# Mutating a nanobody against an NtrC family response regulator

The starting design was a 117-residue nanobody modelled against a DNA-binding NtrC family response regulator from Pseudomonadaceae, possibly a single domain of that protein. All structures and binding effects described here were predicted, not measured.

Target sequence: MNQASSPLGSYRPLLLLVEDEPLLRELATEALEALVDLQVIAVSTADAALNYLEQNGARIDVLFTDVRMPGRLDGEALAQLVAQRWPHIPVILTSGDRLAVPRGAGRTRFMPKPWHIDDMANCVNEALGQSRVA

Starting nanobody: QVQLAESGGGLVQPGGSLRLSCSASGGTSDLLYNGWYRQAPGKQRELVASISVFKGGKTNYADSVKGRFTISRDNVEKRVYLEMNNLKPEDTAVYYCNARDLSSEYWGQGTQVTVSS

Folding the sequences together gives this model.
């Protein structure tokens, strides 16, 4: 079924990006903002992302996270917490390793590395509900 | 896989100029960033200049080279250049070409620049 879309008007979707490497965080932010009409909030750890979600989770339209990161949480654990506590937020997990994402989650998807920037943009657009794929 | 090759290094007098070139081959369509780094003996490698594909080719420079060095990219020839003017002995180092996509980082083997009277 279609997800609730953003209200009509000047609304821009908000993407929470979790990437620990500063240069890659900057490049991914720039790529996403250039290829998709959205705003990026970027943090360096899953722990920082969780803190942001505690205060702002209702405003987040998509979470994009690498799986492997330093800190108490990794991206897979973050994705599971988000599926439970903020089920409205689709999650894109990315990793160089293959992962098993529970099929029943519905709103979590896996985008394996390496990927082209067009694949990233398509994945984000699909997560935002701009295609007929869930 | 992406391969990088530097050229244009050499010996030059203080106040002189050099132009470094970096060519890229092997699946370069997703490169989003090019950088020049340098490493002097006994020192850590440092960023000299960088250019990304976004925002019309956003550039960044180390404070020590600002106003003297210029990075540019030729998308047709798949080359990145570093124009180095008003060279100083402190610029003596091995200069490395760097490139990145969102998954990987690539390095050239380096080219020696020596600024000496």

Numbering runs sequentially along each chain and follows no antibody scheme. The nanobody lay across the target helix spanning Leu23 to Leu35 and the neighboring segment from Pro114 to Ile117. In CDR1, Asp30 hydrogen-bonded to the target's His116, while Leu32 and Tyr33 covered hydrophobic residues. In CDR2, Phe54 rested on the helix and Lys58 paired with its glutamates. In CDR3, Arg100 formed a salt bridge with the target's Glu21, and Leu102 nestled between the helix and Trp115.

Each step mutated the parent sequence, meaning the best design up to that point, and was compared with it.

## Step 1: S29R

S29R was favored by the calculation and became the parent sequence. In CDR1, Ser29 had made no lasting contact, whereas the long, positively charged arginine reached the target's Asp118. The nanobody's Lys55 also gained a salt bridge to Glu33, so the benefit may not have been purely local.

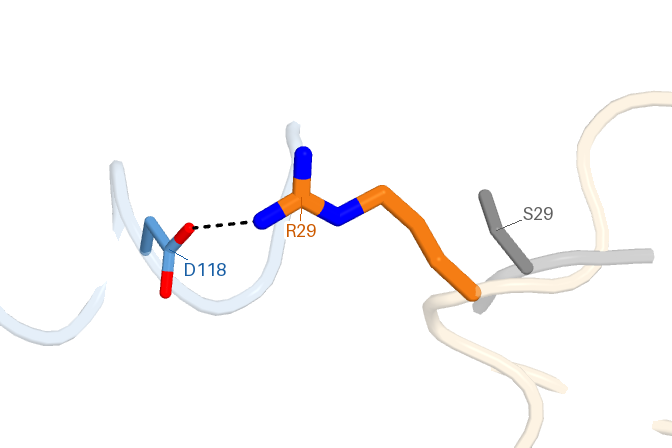
S29R beside target Asp118, with the old side chain in gray, the new one in orange and target residues in blue. Each close-up shows one of several predicted models, with close polar atoms joined by dashes; the text goes by what most predictions agree on, which may be fewer bonds.

## Step 2: D30M + F54T

This pair ranked far lower and was discarded. Methionine at nanobody position 30 lost the aspartate's hold on the target's His116. Thr54 hydrogen-bonded to the target's Glu30 but no longer covered Ala31 and Ala34 as the phenyl ring had. Either loss could have been costly.

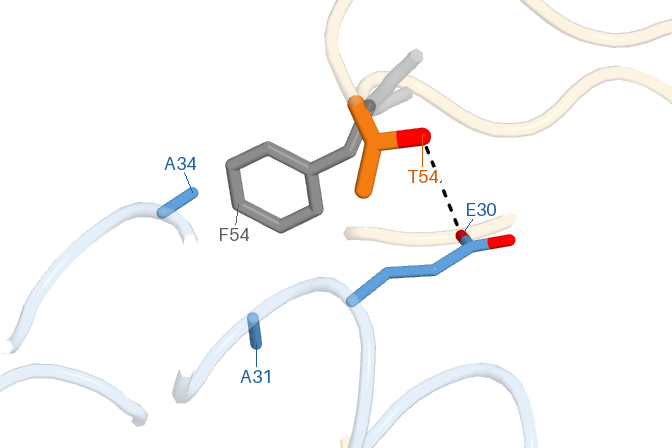
F54T with target Glu30, Ala31 and Ala34.

## Step 3: K58R + L102Y

The calculation favored K58R + L102Y, and both mutations were carried forward. Arg58 kept the lysine's salt bridge to the target's Glu26 and added Glu30. Tyr102 gave up the leucine's contacts with Leu27 and Met120, retained Ala28 and Trp115, and gained Leu24 and Lys113. Its hydroxyl also hydrogen-bonded to Glu19 on a target strand, suggesting that a ring with a polar tip suited this partly hydrophobic site. Neither mutation was tested alone, and the gain came despite Arg29 losing its salt bridge.

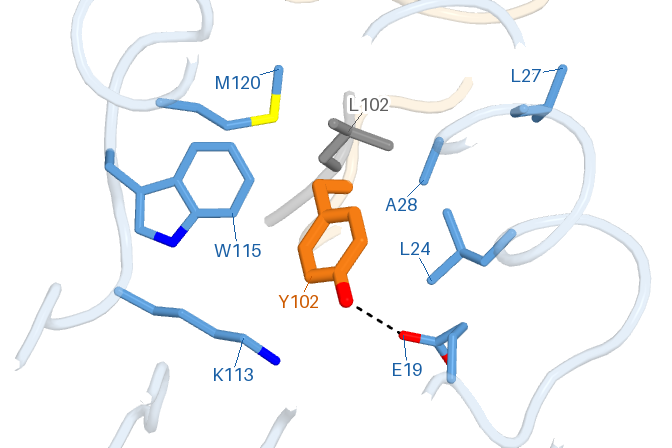
L102Y among target Glu19, Leu24, Leu27, Ala28, Lys113, Trp115 and Met120.

## Step 4: K55R

K55R left the ranking essentially unchanged, so lysine stayed. Both side chains at this CDR2 position lay against the target's Glu30 and formed a salt bridge with Glu33. Either positive group apparently served.

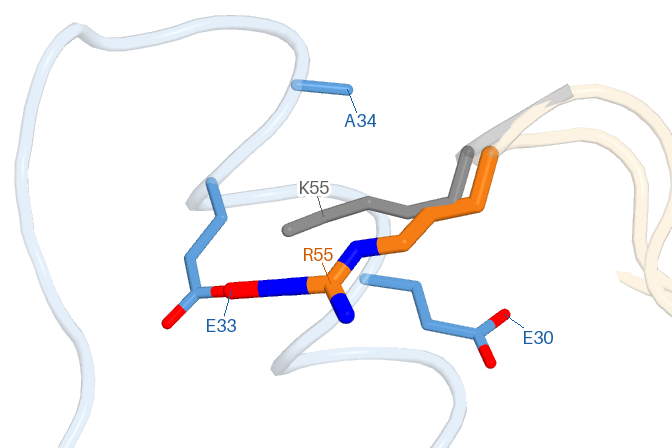
K55R near target Glu30, Glu33 and Ala34.

## Step 5: D30G

D30G was strongly disfavored and was not kept. In the parent sequence, Asp30 rested against the target's His116 and Ile117, hydrogen-bonding to the histidine and to the isoleucine's backbone. Glycine only grazed His116. This single mutation showed that the aspartate mattered, probably as a polar anchor where the target's loop enters a helix, although glycine may also have loosened CDR1.

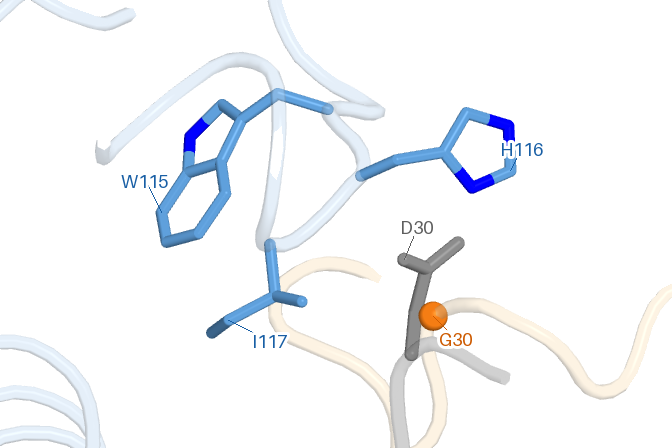
D30G with target Trp115, His116 and Ile117.

## Step 6: F54L

With F54L the design ranked far lower, and the parent sequence stood. Phe54 had spread across the target's Glu30, Ala31, Ala34, Leu35 and Ile117, but the leucine variant could not be docked reliably. Small alanines leave a shallow surface on a helix, which a broad ring probably covered better than a branched side chain could.

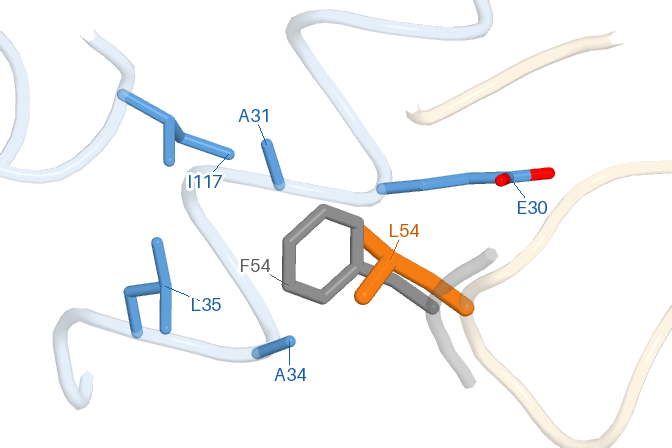
F54L with target Glu30, Ala31, Ala34, Leu35 and Ile117.

## Step 7: D30T + R100L

The calculation strongly disfavored this combination, which was dropped. Thr30 touched the target's Ile117 and hydrogen-bonded to Asp118, but lost the bonds to His116 and the Ile117 backbone. In CDR3, Leu100 could not replace the arginine's salt bridge to Glu21 and only brushed the helix leucines. The new hydrogen bond evidently did not make up for these losses.

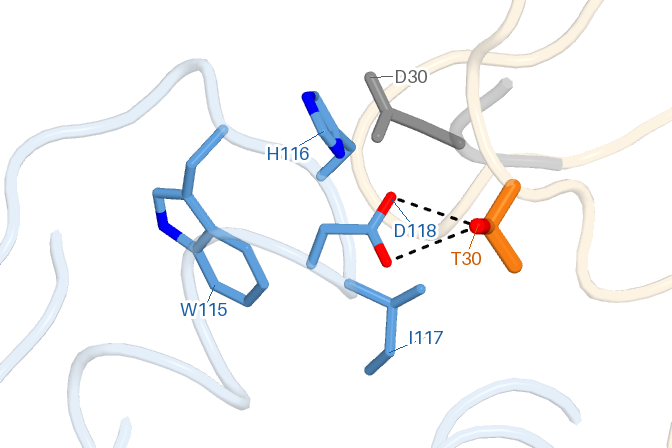
D30T with target Trp115, His116, Ile117 and Asp118.

## Step 8: D30G + L32F

D30G + L32F also ranked far lower and was set aside. Phe32 extended the leucine's contact with the target's Leu27 to Leu24 and Ile117, but Gly30 again lacked the aspartate's hydrogen bonds, and CDR2 lost salt bridges to Glu30 and Glu33. Since D30G alone had been very costly, the result said little about Phe32 except that it provided no rescue.

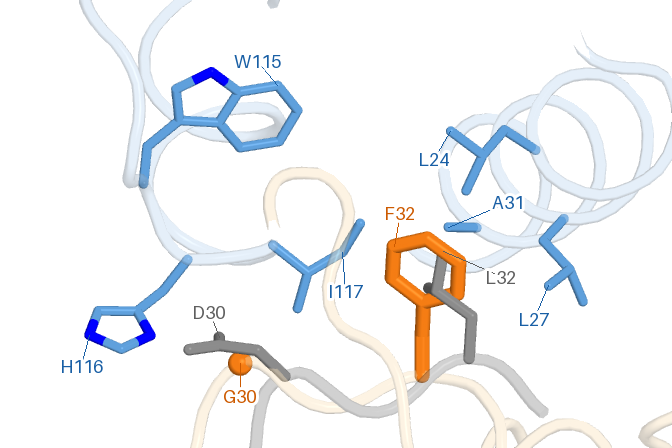
L32F and D30G with target Leu24, Leu27, Ala31, Trp115, His116 and Ile117.

## Step 9: R29E

R29E ranked about level with the parent sequence, which kept its arginine. By this stage Arg29 was hydrogen-bonded to the target's His116 and was not paired with Asp118, and Glu29 made only glancing contact. Tolerance of a charge reversal suggested a peripheral position whose value depended on its surroundings.

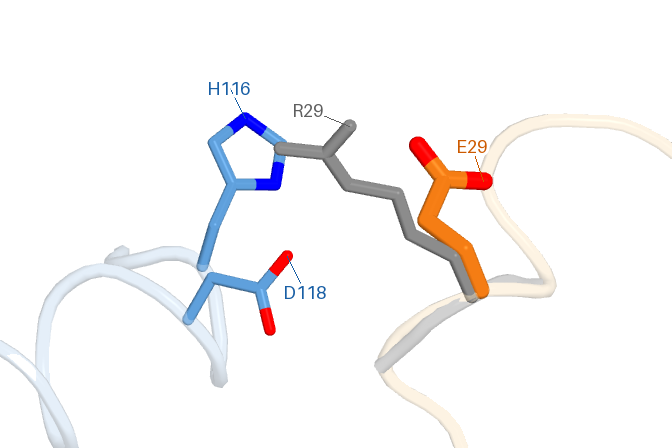
R29E near target His116 and Asp118.

## Step 10: F54W + Y102G

This variant was strongly disfavored and was discarded. Trp54 still covered the target's Glu30, Ala31 and Ala34 but missed Leu35 and Ile117. Gly102 surrendered the tyrosine's packing and its hydrogen bond to Glu19. The nanobody shifted, and its Asp30 lost the bonds to His116 and Ile117. Removing the tyrosine ring was a plausible cause, but tryptophan could not be judged separately.

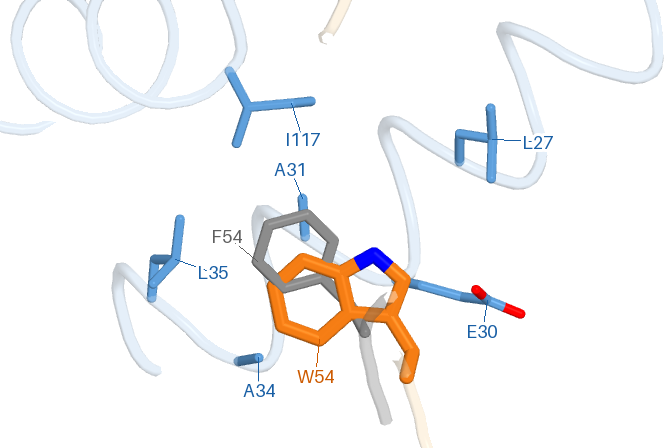
F54W with target Leu27, Glu30, Ala31, Ala34, Leu35 and Ile117.

## Step 11: S52H + D101S

S52H + D101S ranked higher and became the new parent sequence. In CDR2, His52 preserved the serine's hydrogen bond to the target's Glu30 while adding packing against Glu26, Leu27 and Glu30. Position 101 in CDR3 scarcely reached Leu24 before or after, although removing a negative charge near an acidic surface may have helped. Arg29 also regained its salt bridge to Asp118. The histidine offered the more visible explanation, but its contribution was not isolated.

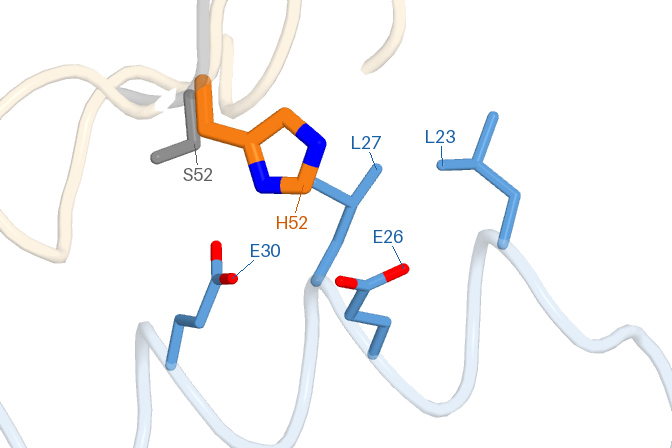
S52H with target Leu23, Glu26, Leu27 and Glu30.

## Step 12: R29S + H52F

These mutations ranked far lower and were not retained. Ser29 lost the salt bridge to the target's Asp118. Phe52 kept the histidine's packing and added Leu23, but its nonpolar ring could not hydrogen-bond to Glu30. Polar contacts thus disappeared from both CDR1 and CDR2, and either change could have contributed.

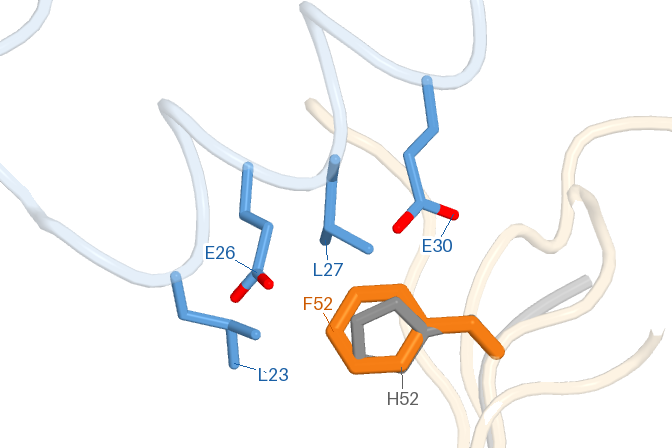
H52F with target Leu23, Glu26, Leu27 and Glu30.

## Step 13: H52F + R100W

The calculation strongly disfavored H52F + R100W, leaving the parent sequence in place. Phe52 again lacked the hydrogen bond to the target's Glu30. Trp100 lay on Leu23 and Leu24, as arginine had, but offered no charge to Glu21. Packing without polar partners for these glutamates appeared insufficient.

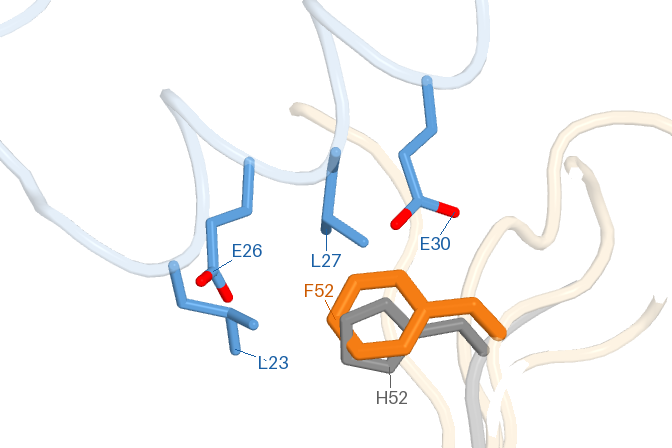
H52F beside the target helix residues Leu23, Glu26, Leu27 and Glu30.

## Step 14: D30V + Y102V

D30V + Y102V ranked far lower and was rejected. Val30 touched the target's His116 but could not supply the aspartate's hydrogen bonds. Val102 retained contact with Trp115 while losing Glu19, Ala28 and Lys113. Valine probably lacked the polarity needed at the first site and the reach needed at the second.

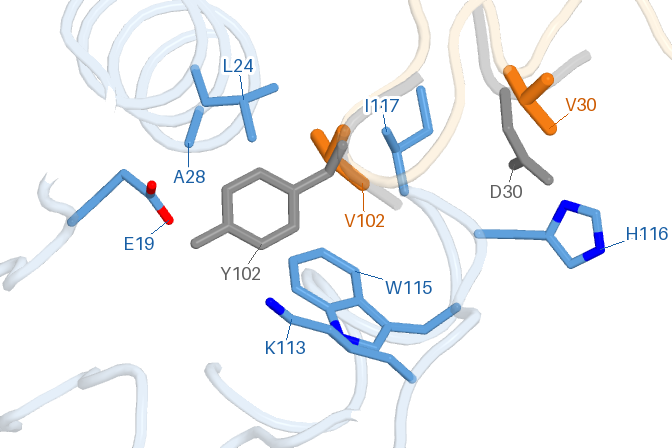
Y102V and D30V with target Glu19, Leu24, Ala28, Lys113, Trp115, His116 and Ile117.

## Step 15: Y33E + F54N

Y33E + F54N was strongly disfavored and was not adopted. Tyr33 had covered the target's Leu23 and Leu27, and Phe54 the stretch from Glu30 to Leu35. No reliable pose emerged for the variant, so its contacts were unknown. Exchanging these rings for polar groups probably removed hydrophobic packing, and the new glutamate may also have been repelled by the acidic helix.

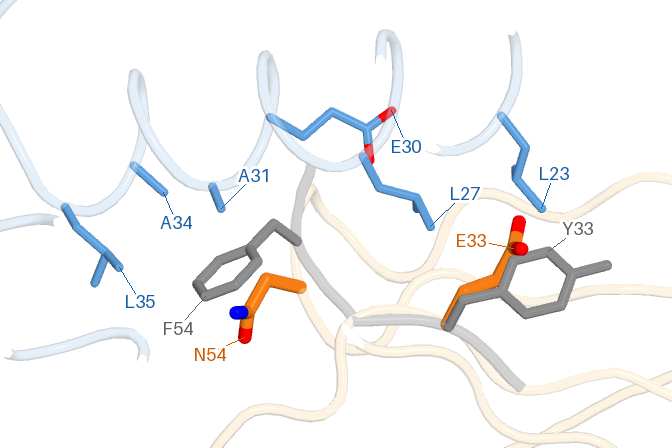
F54N and Y33E, laid onto the earlier design's pose, with target Leu23, Leu27, Glu30, Ala31, Ala34 and Leu35.

## The resulting design

The best design came from step 11 and carried S29R + S52H + K58R + D101S + L102Y. It ranked far higher than the starting nanobody, and its interface was predicted with confidence.

Final nanobody: QVQLAESGGGLVQPGGSLRLSCSASGGTRDLLYNGWYRQAPGKQRELVASIHVFKGGRTNYADSVKGRFTISRDNVEKRVYLEMNNLKPEDTAVYYCNARSYSSEYWGQGTQVTVSS

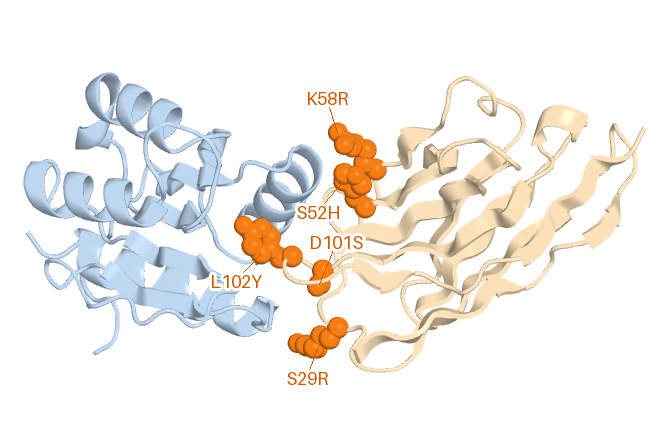
The final complex, with the target in pale blue, the nanobody in pale orange and side chains that differ from the start as orange spheres.

## What this target wants from a binder

The predictions favored aromatic rings over the target's hydrophobic patches and polar partners for the acidic residues around them. The clearest requirements, each supported by a single mutation, were the nanobody's Asp30, bonded to His116 and the Ile117 backbone, and Phe54, covering the helix around Ala31 and Ala34.

Evidence from paired mutations pointed to rings that can also hydrogen-bond: His52 toward the target's Glu30 and Tyr102 toward Glu19. Leu32 and Tyr33 supplied packing on Leu27, while the nanobody's Arg100, Arg58 and Lys55 complemented Glu21, Glu26 and Glu33, respectively. Position 55 accepted lysine or arginine, and position 29, although arginine initially improved on serine, later tolerated glutamate.

The calculations argued against replacing Asp30 or shrinking Phe54. Less directly, they discouraged small residues at position 102 and purely hydrophobic replacements at positions 52 and 100, where packing did not appear to compensate for a lost hydrogen bond or salt bridge.